# A nanobody against an Enterococcus BRCT domain-containing protein

The surface this nanobody covers is mostly helical, with leucines and a cysteine set among lysines and a strand lying alongside. It belongs to a BRCT domain-containing protein from Enterococcus.

Target sequence: MNFFVWLLNQSFLMFIRLVQNRGDFYVRKEREFVVFTGSLSSMTRKRAQALVTGVGWNVQHAVTKQTTLLVVGYRQTKLTDPLDQSRKKLTALALKCEGQKLQLISEKEFLLKIKESIDQLYQNVI

Starting nanobody: QVQLVETGGGLVQPGGSLRLSCTASGFTSSNAIMTWYRQAPGKQRELVAVIDTAGGKTNYTDSVRGRFTISRDNTKNMVYLQMNSLKPEDTAVYYCNVDFLDSWGQGTQVTVSS

A model of the two together, with the target as the first chain:
């Protein structure tokens, strides 16, 4: 496990607990609904999902009408569903064609969005 | 290394037609999703059309549905966009893309003006 990723995970978990204690008073505006497809090079799927939850976003396991981000990692064939990544991408593109505000983003873009969310929380500390 | 080459753009009158072509090389296309995007001056690149390799499923944004047709020839690794009933608001640089690579071609300019 990368030390930087470990440190971010610990800091995020503590920060989420503080935000939840102030919950109803400090309403968060931009909630994301995040689906992952493919593999990430920087961390495990579980760690990436923990980052999502940590910044107050929601993890989804399939693309739905609520989905706002599809994180597209590098291609890896799964034993039970070798076309899973293509199916998620096609569903996301179809919804996007129908007008859903959904972004398909890279791992780097995902991490940038996490960083931006933390920067916003930092600026909101009283 | 993926290379994308778009061709077939030009100047056309409103109501006219154009057929864009895209050659994609540097990968095996059998399961690749192929897309067309466009970018008008001062605007962000926007999705136009999608085609899947399995079963030939297609989709379009509402602004082009019924006027544009995406198709592909897997034996030649080519993707096409047939554009009919062109409007001035279709004026843009058109780009193809494969499987959401961060690699873009030069695009092909489409200008619809009377």
């Amino acid at each position: 496990m990368n030390f930087f990723v470990w440190l971010l995970n610990q800091s995020f978990l503590m920060f989420i607990r503080l935000v939840q204690n102030r919950g109803d008073f400090y309403v968060r505006k931009e909630r994301e609904f995040v689906v992952f497809t493919g593999s990430l090079s920087s961390m495990t799927r579980k760690r990436a999902q923990a980052l999502v939850t940590g910044v107050g976003w929601n993890v989804q396991h399939a693309v739905t009408k609520q989905t706002t981000l599809l994180v597209v990692g590098y291609r890896q064939t799964k034993l039970t569903d070798p076309l899973d990544q293509s199916r998620k991408k096609l569903t996301a593109l179809a919804l996007k064609c129908e007008g859903q505000k959904l972004q398909l983003i890279s791992e780097k873009e995902f991490l940038l969005k996490i960083k931006e969310s933390i920067d916003q929380l930092y600026q909101n500390v009283i | 290394q993926v290379q994308l080459v778009e061709t077939g753009g030009g100047l056309v009158q409103p109501g006219g037609s154009l057929r864009l072509s895209c050659t994609a090389s540097g990968f095996t296309s059998s399961n690749a999703i192929m897309t067309w995007y466009r970018q008008a001056p001062g605007k962000q690149r926007e999705l136009v059309a999608v085609i899947d390799t399995a079963g030939g499923k297609t989709n379009y944004t509402d602004s082009v549905r019924g006027r544009f047709t995406i198709s592909r020839d897997n034996t030649k690794n080519m993707v096409y966009l047939q554009m009919n009933s062109l409007k001035p608001e279709d004026t843009a640089v058109y780009y193809c893309n494969v499987d959401f690579l961060d690699s873009w071609g030069q695009g092909t300019q489409v200008t619809v003006s009377s």

Every binding verdict here is a prediction drawn from a modeled interface, and the structures too are computed rather than measured. Residues are numbered sequentially along each chain, not by an antibody scheme. Each trial makes substitutions in the incumbent, the best binder so far, and is compared with it.

## CDR1 and CDR2 around target L90 and L93

Trial 1 is D52A, which trims a CDR2 aspartate resting against target L90. The predicted verdict is reduced binding. The variant has no reliable pose, but alanine may be too short to maintain that contact.

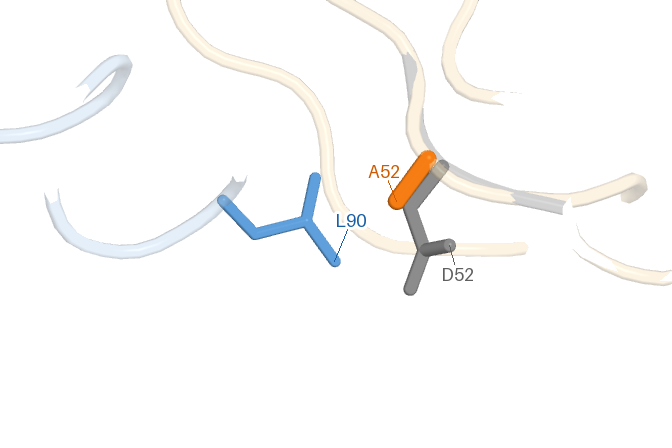
D52A beside target L90, overlaid on the incumbent's pose, with the old side chain gray, the new one orange and target residues blue. Dashes in these pictures mark polar contacts in a single prediction; the text counts only contacts that most of the models share.

Trial 2 combines N31W+D52I+D99Y. Binder N31 grazes target R75 and S86, D52 meets L90, and D99 forms a salt bridge with K89. Computationally, this variant compares very unfavorably with the incumbent, and no clear pose emerges. Losing the charge pair could matter, though the three effects cannot be separated.

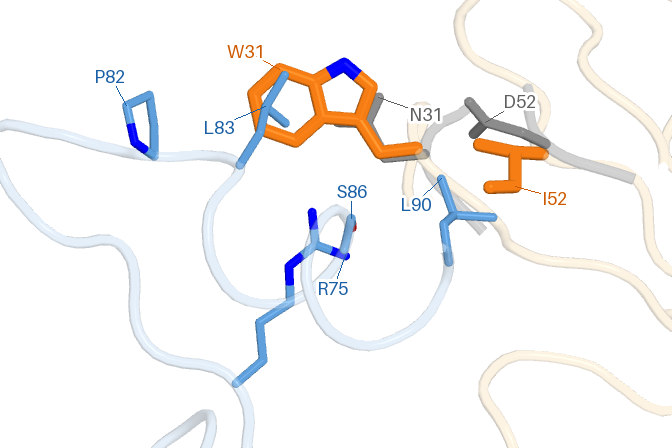
N31W and D52I overlaid near target R75, S86 and L90.

Trial 3, V50K, replaces a CDR2 valine that lies against target L93. Think of it as a large predicted downgrade. Its placement is uncertain, but a long, charged side chain probably suits this hydrophobic contact poorly.

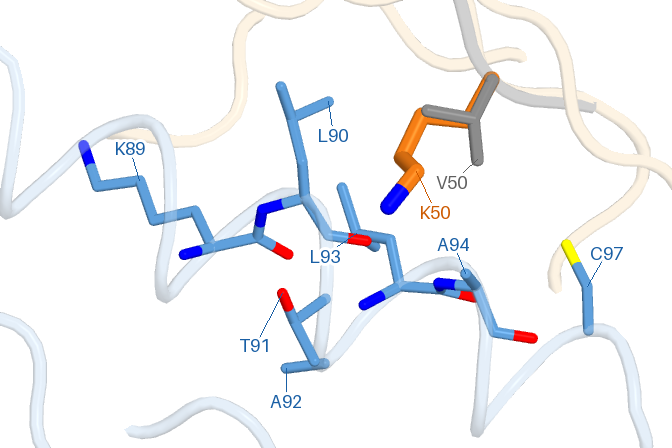
V50K overlaid near target L90, L93 and C97.

Trial 4 is T35Y, at a CDR1 threonine that only brushes target L93. With it applied, predicted binding is greatly reduced. No dependable pose results, perhaps because the gap cannot hold an aromatic ring.

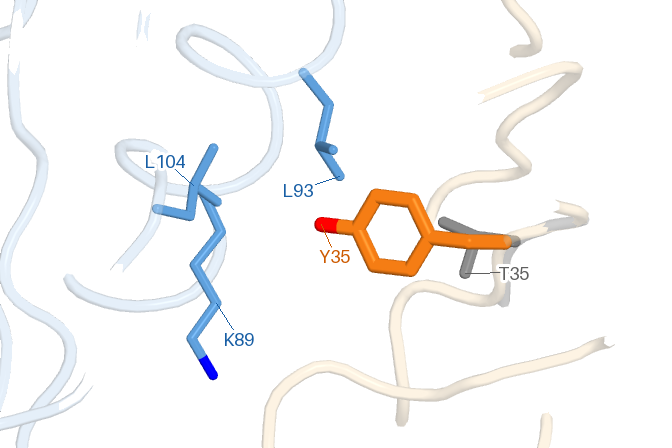
T35Y overlaid near target K89, L93 and L104.

Trial 5, V50L, lengthens the valine on target L93 by one carbon. If it is engineered in, the target is expected to find a much looser partner. The pose is unresolved. Since leucine is also hydrophobic, size or shape probably matters here beyond lysine's charge.

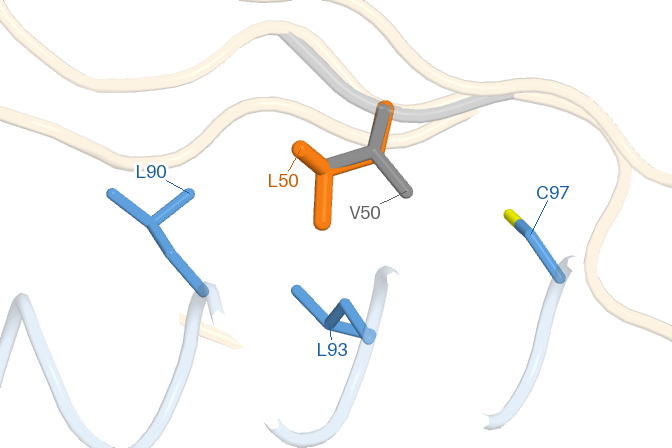
V50L overlaid near target L90, L93 and C97.

Trial 6, I33Y, changes a CDR1 isoleucine nestled against target K89 and L90. Modeled association seems to deteriorate sharply, leaving no trustworthy pose. A rigid ring may not fit where the branched chain does.

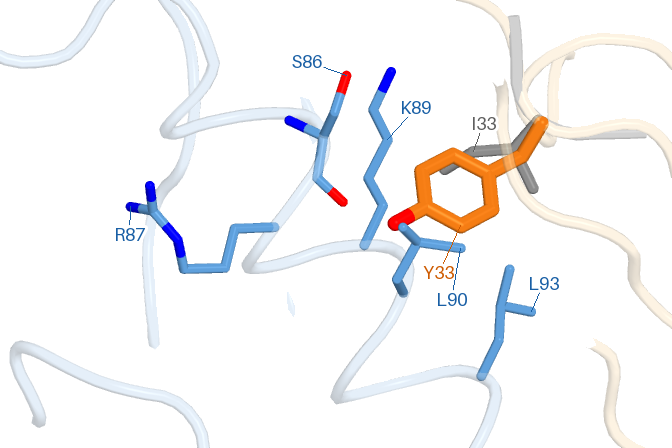
I33Y overlaid near target S86, K89 and L90.

Trial 7, I33H, offers target K89 and L90 a smaller, polar ring in place of isoleucine. The predicted verdict is greatly reduced binding. Placement is again uncertain, but the two results suggest that rings fit poorly here.

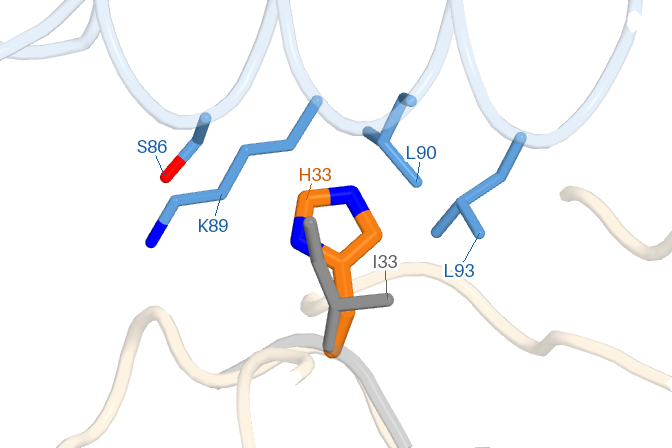
I33H overlaid near target S86, K89 and L90.

Trial 8, T35I, makes the light contact with target L93 more hydrophobic. Computationally, it binds unfavorably compared with the incumbent, without a settled pose. The loss is milder than with tyrosine, consistent with limited room.

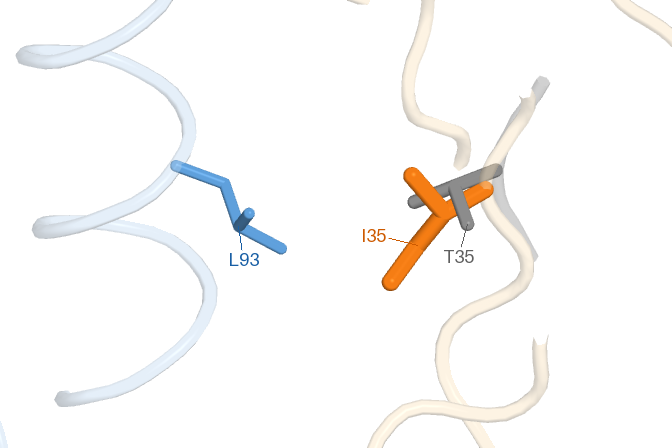
T35I beside target L93.

Trial 9, I33T, keeps the branching of the isoleucine on target K89 and L90 but is smaller and more polar. Think of it as a predicted downgrade, though less severe than the rings. With no firm pose to inspect, lost hydrophobic contact is a plausible cause.

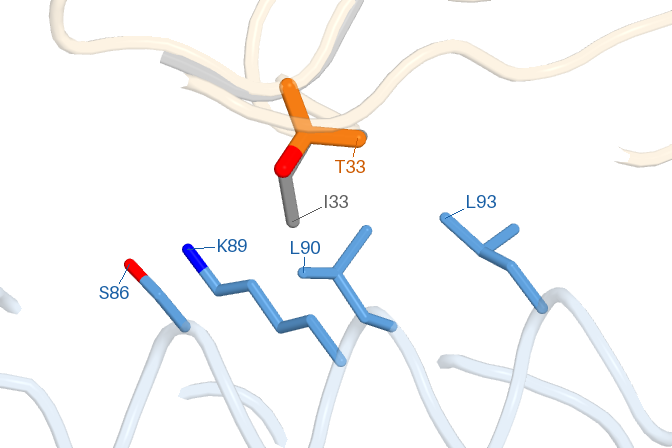
I33T overlaid near target S86, K89 and L90.

## The C97 side of the helix and the surrounding loops

Trial 10 is N59Y, at a CDR2 asparagine touching target C97. With it applied, predicted binding is enhanced, and this variant becomes the incumbent. Y59 keeps C97 and adds target L90 and A94. These lie on successive helical turns, so the ring probably helps by covering a nonpolar strip that asparagine cannot span.

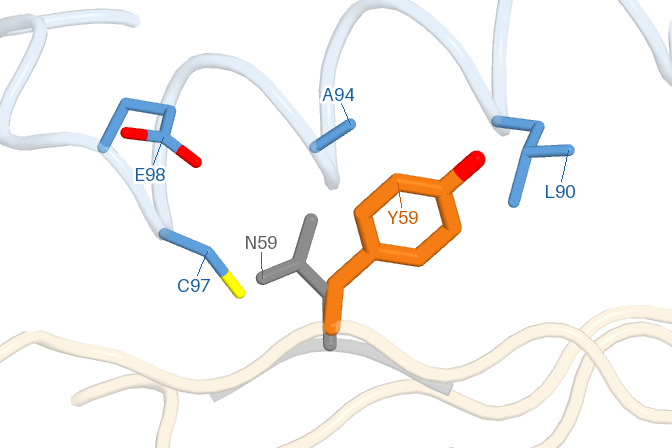
N59Y beside target L90, A94 and C97.

Trial 11 combines F27T+S29F+D52F. Binder F27 leans on target L79, S29 skims it, and D52 meets L90. With these engineered in, the target is expected to find a far looser partner. No convincing pose emerges, and no single substitution can be blamed.

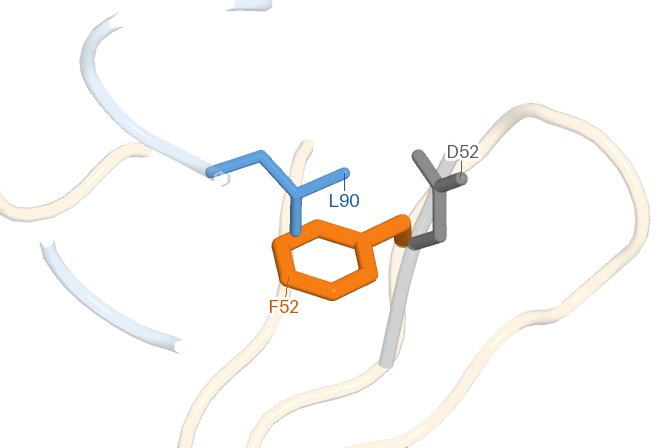
D52F overlaid beside target L90.

Trial 12 is T28D+A32H+Y59W. Binder T28 and A32 make no lasting target contact, while Y59 spans target L90, A94 and C97. Modeled association seems to deteriorate greatly, and the pose is undetermined. Tryptophan may be too bulky, but either CDR1 substitution could be responsible.

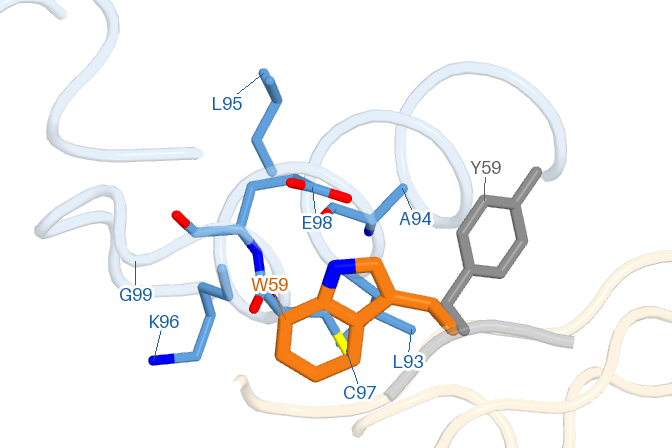
Y59W overlaid near target L93, A94 and C97.

## CDR3 and the strand at target L104

Trial 13 combines A32K+D99E+F100P. In the incumbent, A32 has no stable target contact, D99 only grazes target L79 and K89, and F100 sits against V72, L104 and I105. The predicted verdict is improved binding, and all three carry forward.

The pose shifts. E99 forms a backbone hydrogen bond with target K89 and lies against L93 and L104, while P100 meets V72, I105 and S106. Binder T35 now presses on L93, and K32 has no regular partner. Glutamate's reach and proline's rigidity may seat the loop better, but the credit belongs to the set.

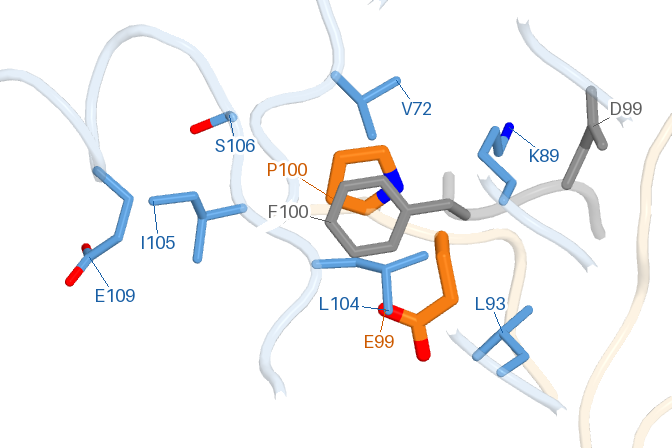
D99E and F100P among target V72, K89, L93, L104, I105 and S106.

## Along the CDR2 loop

Trial 14, T53P, changes a threonine with no persistent target contact. Computationally, it binds favorably compared with the incumbent and takes its place. P53 makes no persistent contact either, so contacts do not explain the gain. Proline may steady the loop next to binder D52.

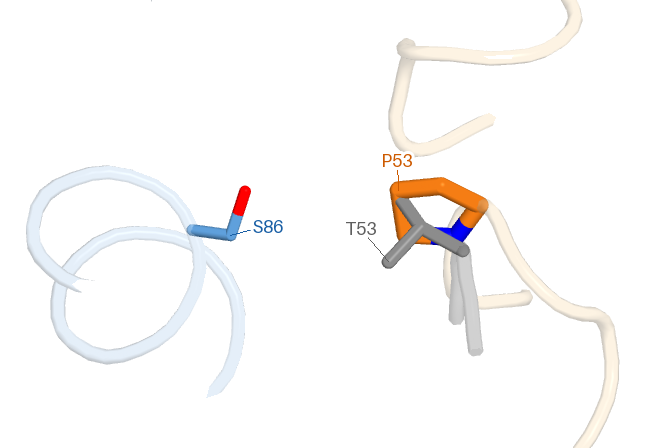
T53P near target S86.

Trial 15, K57Y, replaces a lysine that lightly touches target L90. Think of it as a large predicted downgrade. Y57 finds no steady partner, the pose moves, and binder T61 loses target C97. The ring may disturb how the whole loop sits.

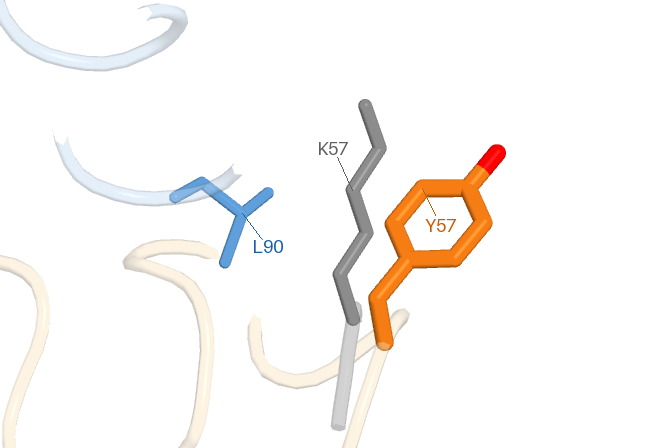
K57Y near target L90.

Trial 16, V50H, swaps the valine on target L93 for a polar ring. With it applied, predicted binding is greatly reduced, and no reliable pose remains. Lysine, leucine and histidine differ chemically but are all larger than valine, which suggests a tight space.

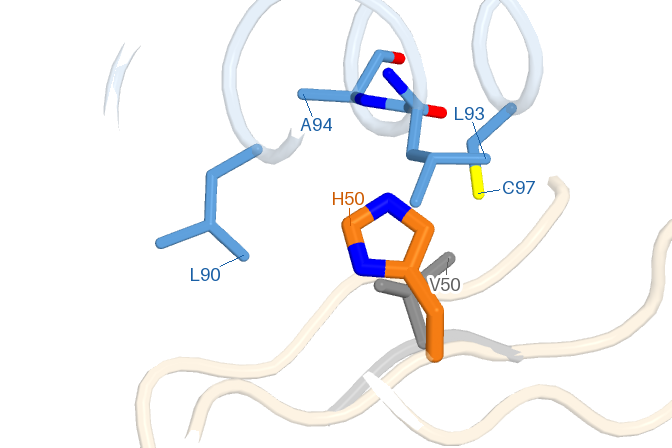
V50H overlaid near target L90, L93, A94 and C97.

## What this target wants from a binder

The best design, from trial 14, carries A32K+T53P+N59Y+D99E+F100P. It is predicted to bind far better than the starting nanobody, with moderate confidence in the modeled interface.

Final nanobody: QVQLVETGGGLVQPGGSLRLSCTASGFTSSNKIMTWYRQAPGKQRELVAVIDPAGGKTYYTDSVRGRFTISRDNTKNMVYLQMNSLKPEDTAVYYCNVEPLDSWGQGTQVTVSS

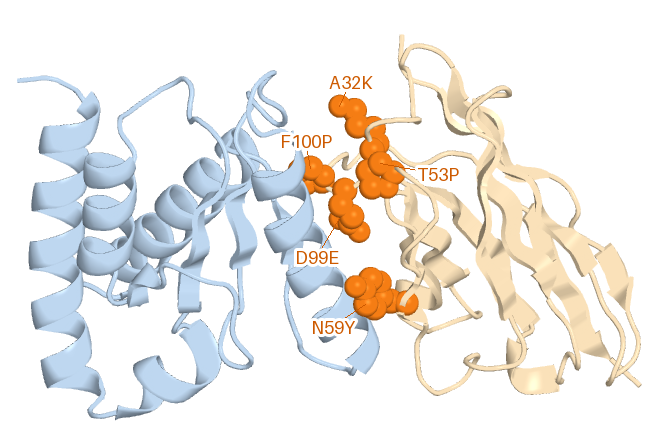
The final complex, with the target pale blue, the binder pale orange and side chains that differ from the start as orange spheres.

The predictions favor compact side chains against the helix: binder I33 on target S86, K89 and L90, binder T35 and V50 on L93, and binder D52 on L90. Tyrosine suits position 59, where it can stretch across L90, A94 and C97. The framework contributes too, with L47 against target K96 and C97, T61 against C97, and Y37 hydrogen-bonded to K96.

In CDR3, the models favor E99 and P100, tested only together with K32, covering target K89, L93, V72, L104 and I105. They also favor proline at 53. Binder D102 lies close to target E109, a possible repulsion that remains untested.

The predictions argue against enlarging binder residues 35 or 50, putting a ring or threonine at 33, trimming 52 to alanine, or placing tyrosine at 57. Added bulk appears most useful where there is uncovered nonpolar surface within reach.